The starting design was a 117-residue nanobody modelled against mouse lymphocyte antigen 6I. Its CDR3 lay against the target's strands, CDR1 and CDR2 met a short helix, and framework residues reached both that helix and an adjoining loop.

Target sequence: ERAQGLECYQCYGVPFETSCPSFTCPYPDGFCVAQEEEFIANSQRKKVKSRSCHPFCPDEIEKKFILDPNTKMNISCCQEDLCNAAVPTGG

Starting nanobody: QLQLVESGGGLVQAGGSMRLSCAASGSSSNSVDGWHRQAPGKQRELVAAIKGGDTVYDDSVKGRFTISRDNTKNTVYLQMNSLKVEDTAVYYCARVVRSSGDRIWYWGQGTQVTVSS

Co-folded model of the target and the binder:
């Protein structure tokens, strides 16, 4: 018997070209999460990505509430191993 | 590693009041804090969130629930008034912290609220 948790990529605030390692999500019935953020710093547009896992997927109201005027953020969730390689279009 | 611990849940009669607390193990001055709940057989839903002085509430709890934050105690509260049986759920606190151009999410373990008729 192999009781393994969900496998997700994990990295925080890295350039989009960065390869992220995987880890076992510690949350039962958790979600792999892909988060991508674009913001303006020092009059320059910056893009970063993050990969992680959550016990729950944030809803649309929560996602909109955490944004600020100078930031664009996309976040998506999925529940299959290593599914958080990228944020799907339209998410 | 920041940890969030919920407390204050339990059994309460319909029409009653209860206050939940979410204590954080570390300080975060620019966080967004929220409460979520999950009732049996239902999906998790956002209950309330606070960012600075701004708040947002699910329509089902507006006028009955109030979220607040005490920065000196690094604790977020959910005051629940006029409780209904439909408010029965496990309540979870969450914190989103902006750090180095990223947003890091922290989740609590949950506290049960049971509203009896």
């Amino acid at each position: 018997e192999r009781a393994q948790g969900l496998e997700c990529y994990q990295c925080y605030g890295v350039p989009f070209e960065t390869s992220c390692p995987s880890f076992t999500c510690p949350y039962p019935d958790g979600f792999c999460v892909a988060q991508e953020e674009e913001f303006i710093a020092n009059s320059q547009r910056k893009k970063v990505k993050s990969r992680s896992c959550h016990p729950f997927c944030p809803d649309e109201i929560e996602k909109k509430f955490i944004l600020d005027p100078n930031t664009k953020m996309n976040i998506s969730c999925c529940q299959e191993d290593l599914c958080n390689a990228a944020v799907p279009t339209g998410g | 590693q920041l940890q969030l611990v919920e407390s204050g849940g339990g059994l309460v009669q319909a029409g009653g009041s209860m206050r939940l607390s979410c204590a954080a193990s570390g300080s975060s001055s620019n966080s967004v804090d929220g409460w979520h709940r999950q009732a049996p057989g239902k999906q998790r839903e956002l209950v309330a969130a606070i960012k600075g002085g701004d708040t947002v509430y699910d329509d089902s709890v507006k006028g009955r629930f109030t979220i607040s934050r005490d920065n000196t105690k690094n604790t977020v509260y959910l005051q629940m008034n006029s409780l209904k049986v439909e408010d029965t759920a496990v309540y979870y606190c969450a914190r989103v912290v902006r750090s180095s151009g990223d947003r890091i999410w922290y989740w609590g373990q949950g506290t049960q609220v049971t509203v009896s008729s």

With each chain numbered sequentially, rather than by an antibody scheme, binder Val32, Ala49, Lys51, Asp54 and Val56 surrounded Phe65 of the target helix. Binder Trp105 and Trp107 covered a largely nonpolar surface including target His54, Phe56 and Ile66. Binder Arg44 paired with target Glu62, and binder Arg98 and Arg103 with target Glu37 and Asp68. All structures here, and every gain, loss or lack of change, were computed rather than measured.

The first design carried Asp102Thr in CDR3. The aspartate had hydrogen-bonded to target Gly13, Gln35 and Ser50, but lay near the acidic Glu37. Predicted binding was stronger, and this design became the running best. Threonine packed against target Tyr12 and Gly13 and hydrogen-bonded to Gln35, Glu37 and Ser50, probably turning a repulsion into a favorable contact.

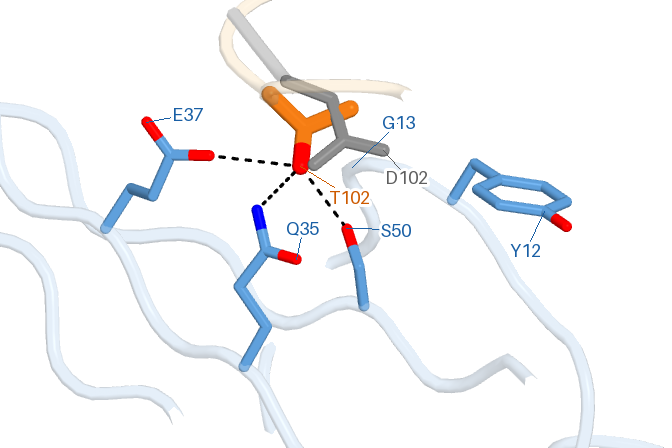
Asp102Thr beside target Tyr12, Gly13, Gln35, Glu37 and Ser50, with the old side chain gray, the new one orange and target residues blue. Only one of the repeated predictions is pictured each time, with dashes for its possible hydrogen bonds; the text counts only contacts that most of the models share.

In CDR2, Asp54Phe replaced a side chain resting against target Phe65. Predicted affinity hardly moved, and the mutation was not kept. The new ring met the same residue, with no apparent benefit from pairing two aromatics.

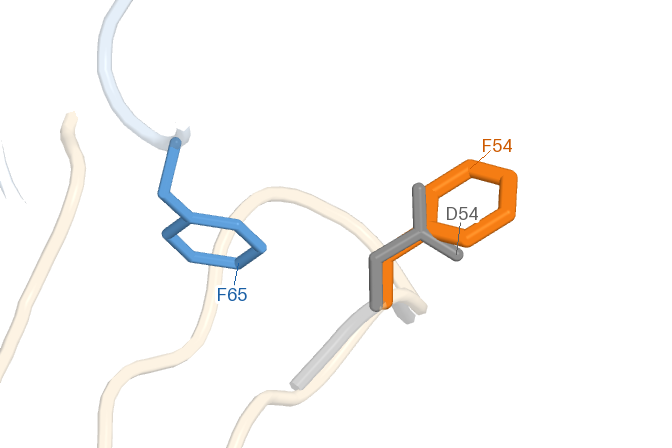
Asp54Phe beside target Phe65.

Thr102Tyr enlarged the residue bonded to target Gln35, Glu37 and Ser50. Predicted affinity fell. Tyrosine still lay against target Tyr12 and Gly13 but lost all three hydrogen bonds, presumably because its hydroxyl sat too far from the backbone.

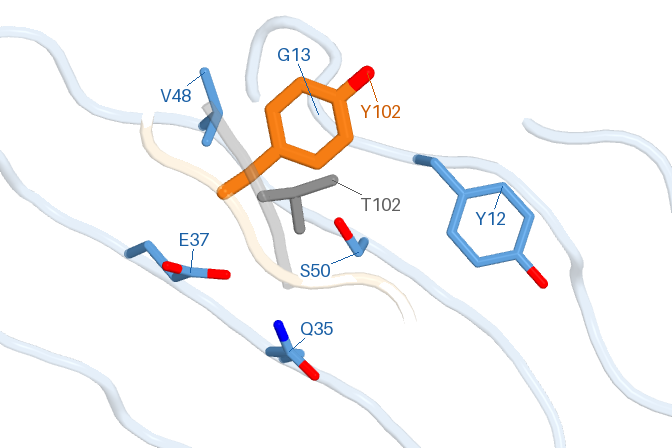
Thr102Tyr among target Tyr12, Gly13, Gln35, Glu37 and Ser50.

Val56Ile added one carbon to a CDR2 residue touching target Phe65. The mutation was expected to enhance affinity slightly and was carried forward. Isoleucine kept the same partner, perhaps fitting it more snugly, while binder Trp105 regained a hydrogen bond to target Gln35.

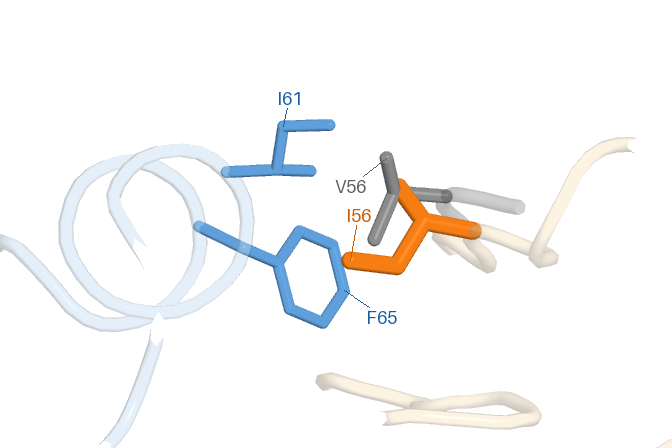
Val56Ile near target Ile61 and Phe65.

Arg103Trp exchanged a CDR3 residue that formed salt bridges with target Glu37 and Asp68. Predicted binding was weaker. The backbone hydrogen bonds to target Gln35 and Glu37 survived, and the indole contacted Ile66 and Met73. That packing apparently could not repay the loss of polar side-chain contacts.

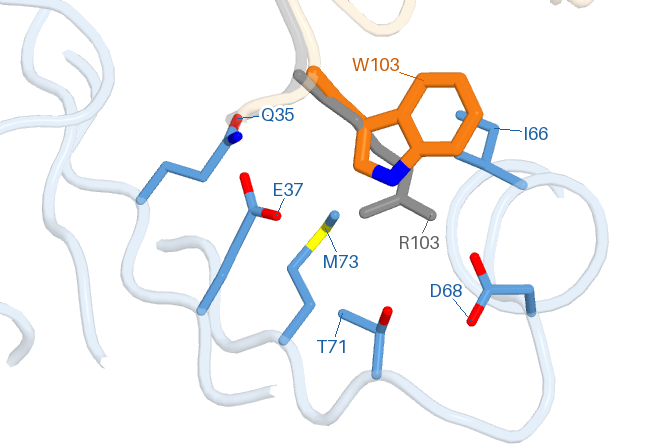
Arg103Trp with target Gln35, Glu37, Ile66, Asp68 and Met73.

Lys51Leu altered the CDR2 lysine that lay along target Phe65 and hydrogen-bonded to the backbone of Phe65 and Leu67. Predicted affinity was lower. Leucine preserved the packing but had no donor to offer the backbone carbonyls, a likely source of the loss.

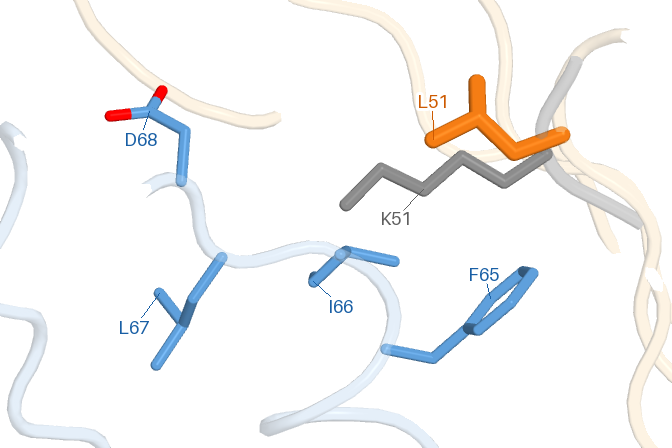
Lys51Leu beside target Phe65, Ile66, Leu67 and Asp68.

Arg98Gln shortened and neutralized a CDR3 side chain that, in the running best, paired with target Glu37 and leaned on Phe39. This mutation was expected to reduce affinity. Glutamine only grazed target Asp68, so lost charge, lost bulk or both could have been responsible.

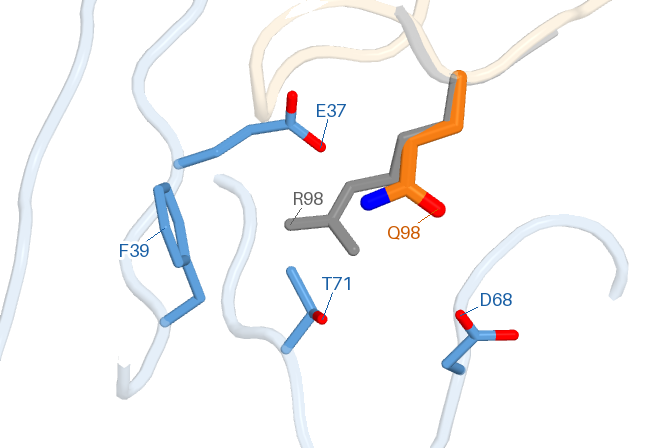
Arg98Gln near target Glu37, Phe39, Asp68 and Thr71.

Ile56Tyr put an aromatic ring where isoleucine had met target Phe65. Predicted binding was essentially unchanged, and isoleucine stayed. Tyrosine reached target Ile61 as well as Phe65, but contacts lost by binder Arg103 and Trp105 may have offset the addition.

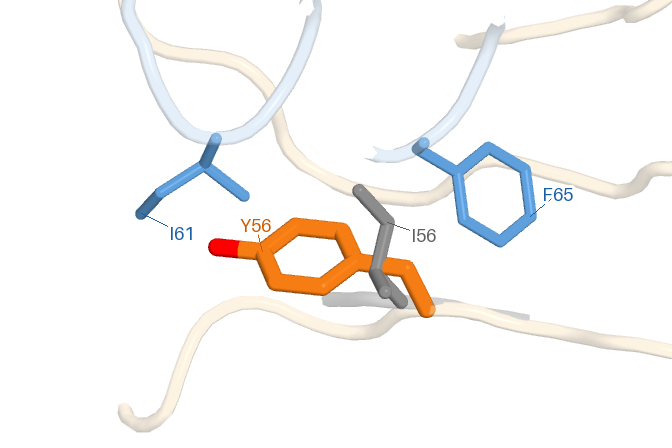
Ile56Tyr beside target Ile61 and Phe65.

Lys51Gln substituted an amide for the amine bonded to the backbone of target Phe65 and Leu67. Predicted affinity fell sharply. Glutamine held on to Phe65 but not Leu67, and binder Ala49 and Asp54 lost their packing against Phe65. Lysine's reach and charge seemed important, and the loosening of its neighbors may explain why glutamine cost more than leucine.

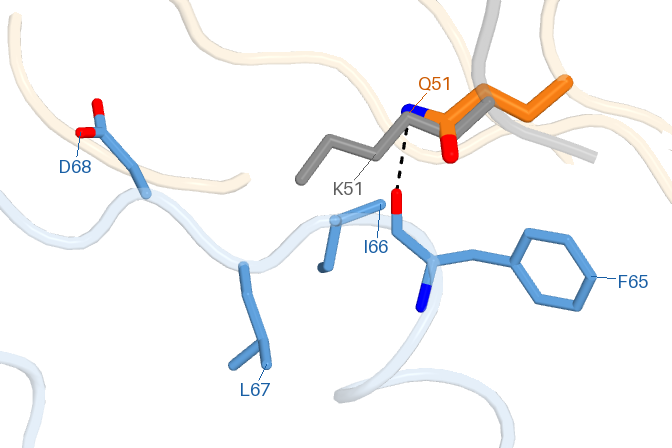
Lys51Gln with target Phe65, Ile66, Leu67 and Asp68.

Asp54Leu placed an aliphatic group where aspartate touched target Phe65. Predicted affinity stayed level with the running best, which remained in place. Like phenylalanine, leucine simply maintained the contact, suggesting that this position gained little from hydrophobicity.

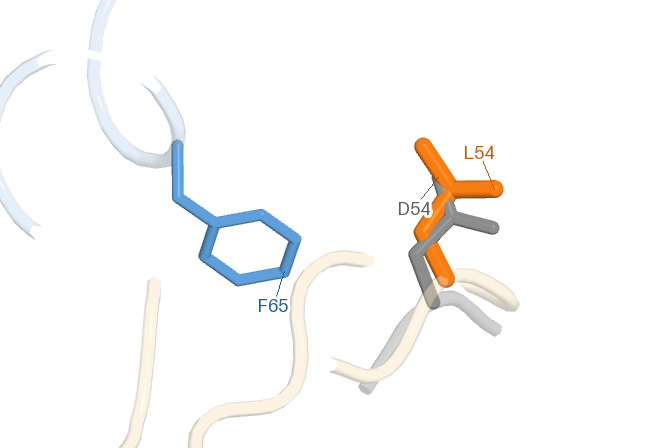
Asp54Leu next to target Phe65.

Arg98Tyr replaced the arginine contacting target Glu37 and Phe39 with a neutral ring. Predicted binding was about the same, and arginine was retained. Tyrosine merely brushed target Glu37, Phe39 and Thr71. The salt bridge thus appeared dispensable, although these light contacts did not clearly explain why tyrosine fared better than glutamine.

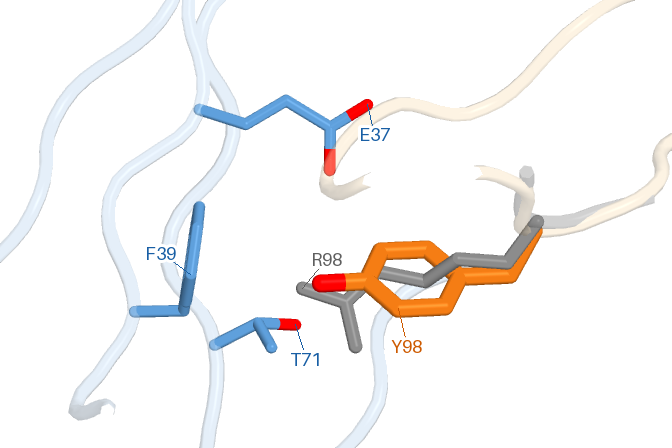
Arg98Tyr near target Glu37, Phe39 and Thr71.

Arg103His changed the arginine bridging target Glu37 and Asp68. Predicted affinity rose slightly, making this design the running best. Histidine kept the backbone bonds, hydrogen-bonded to target Glu37 through its side chain, and packed against Glu37 and Ile66. Meanwhile, binder Arg98 took up the salt bridge to target Asp68. Unlike tryptophan, the smaller ring seemed able to combine packing with a polar contact.

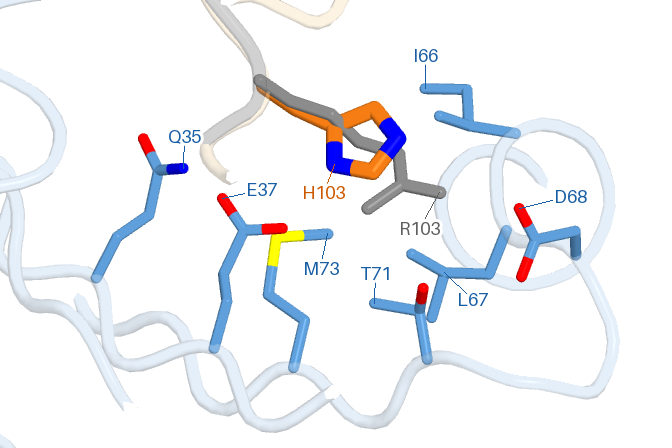
Arg103His among target Gln35, Glu37, Ile66 and Asp68.

Gly101Leu added a side chain where CDR3 had only skimmed target Glu37, Phe39 and Val48. Predicted binding was slightly weaker. Leucine settled against Phe39 and Val48, but binder Arg98 lost its hold on target Asp68 and Thr71, possibly because the loop adjusted to the extra bulk.

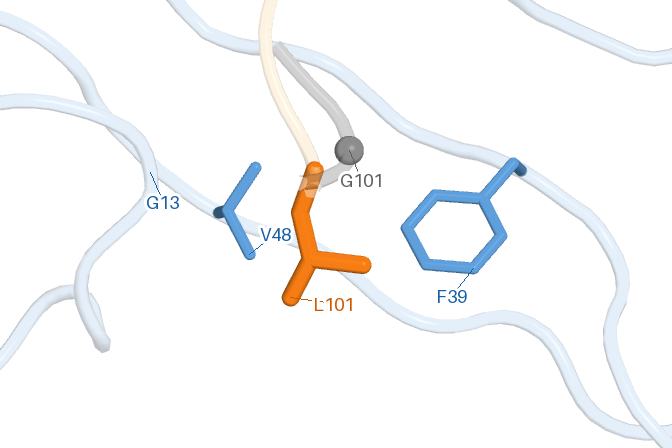
Gly101Leu near target Gly13, Phe39 and Val48.

Thr102Asp restored the starting residue where threonine touched target Tyr12 and Gly13 and hydrogen-bonded to Glu37 and Ser50. Predicted affinity was much lower. Aspartate bonded to target Gln35 and Ser50 but gave up the packing and again brought negative charge close to Glu37, supporting the inference of repulsion.

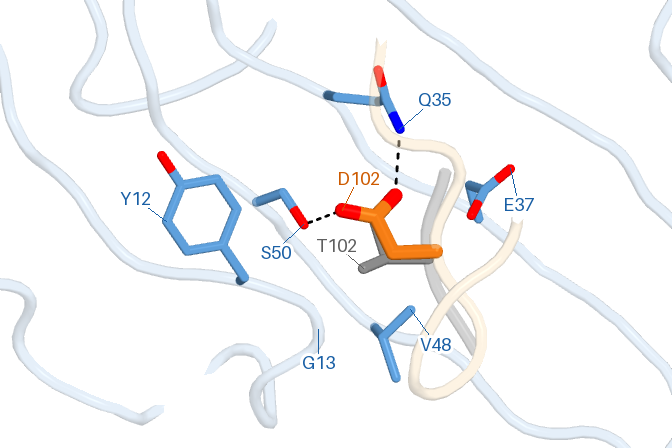
Thr102Asp among target Tyr12, Gly13, Gln35, Glu37 and Ser50.

Arg98Tyr was then made alongside binder His103, where the arginine contacted target Phe39 and Thr71 and paired with Asp68. Predicted affinity showed no appreciable change, and the running best stood. Tyrosine again made only glancing contact with target Glu37, Phe39 and Thr71, so positive charge seemed unnecessary in this setting too.

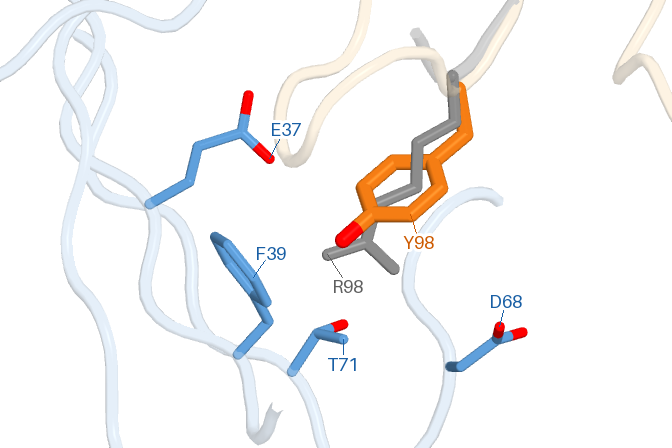
Arg98Tyr with target Glu37, Phe39, Asp68 and Thr71.

Ser99Gly removed a CDR3 side chain that had no consistent partner on the target. Predicted binding held steady, and the mutation was not adopted. Glycine likewise made no lasting contact, as would suit a position outside the binding surface.

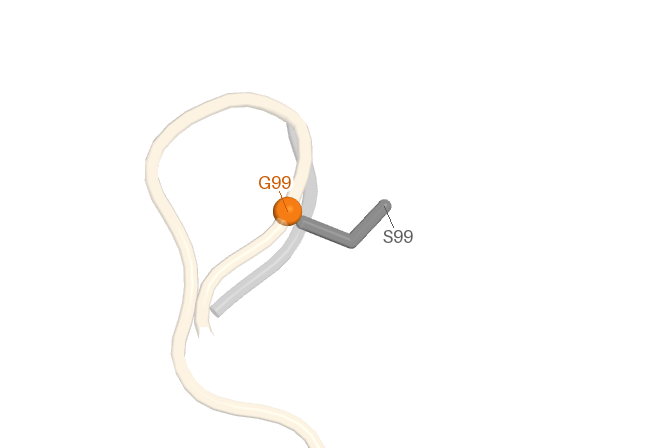
Ser99Gly, with no target residue close enough to be shown.

The best design overall was Val56Ile + Asp102Thr + Arg103His. Its predicted binding was much stronger than that of the starting nanobody, and its interface was modelled with moderate confidence.

Final nanobody: QLQLVESGGGLVQAGGSMRLSCAASGSSSNSVDGWHRQAPGKQRELVAAIKGGDTIYDDSVKGRFTISRDNTKNTVYLQMNSLKVEDTAVYYCARVVRSSGTHIWYWGQGTQVTVSS

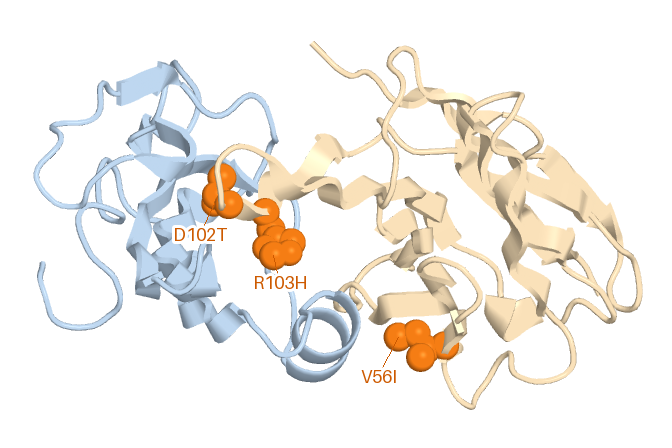
The final complex, with the target pale blue, the binder pale orange and the side chains of Val56Ile + Asp102Thr + Arg103His as orange spheres.

Against this target, the predictions favored a small, neutral hydrogen-bonding residue, threonine, at binder position 102, and a lysine at 51 to reach the target backbone at the end of the helix. They leaned more mildly toward histidine at 103, beside target Glu37, and isoleucine at 56, against target Phe65. Binder position 98 accepted the large side chains of arginine and tyrosine, while 54 and 99 tolerated the replacements tried. Binder Arg44, Trp105 and Trp107 supplied a salt bridge and broad packing, but were never varied.

The predictions most strongly disfavored negative charge at binder position 102 and glutamine at 51. They also argued against large aromatics at 102 or 103, leucine at 51, glutamine at 98 and, slightly, leucine at 101. In general, they rewarded well-placed polar groups more than added hydrophobic bulk.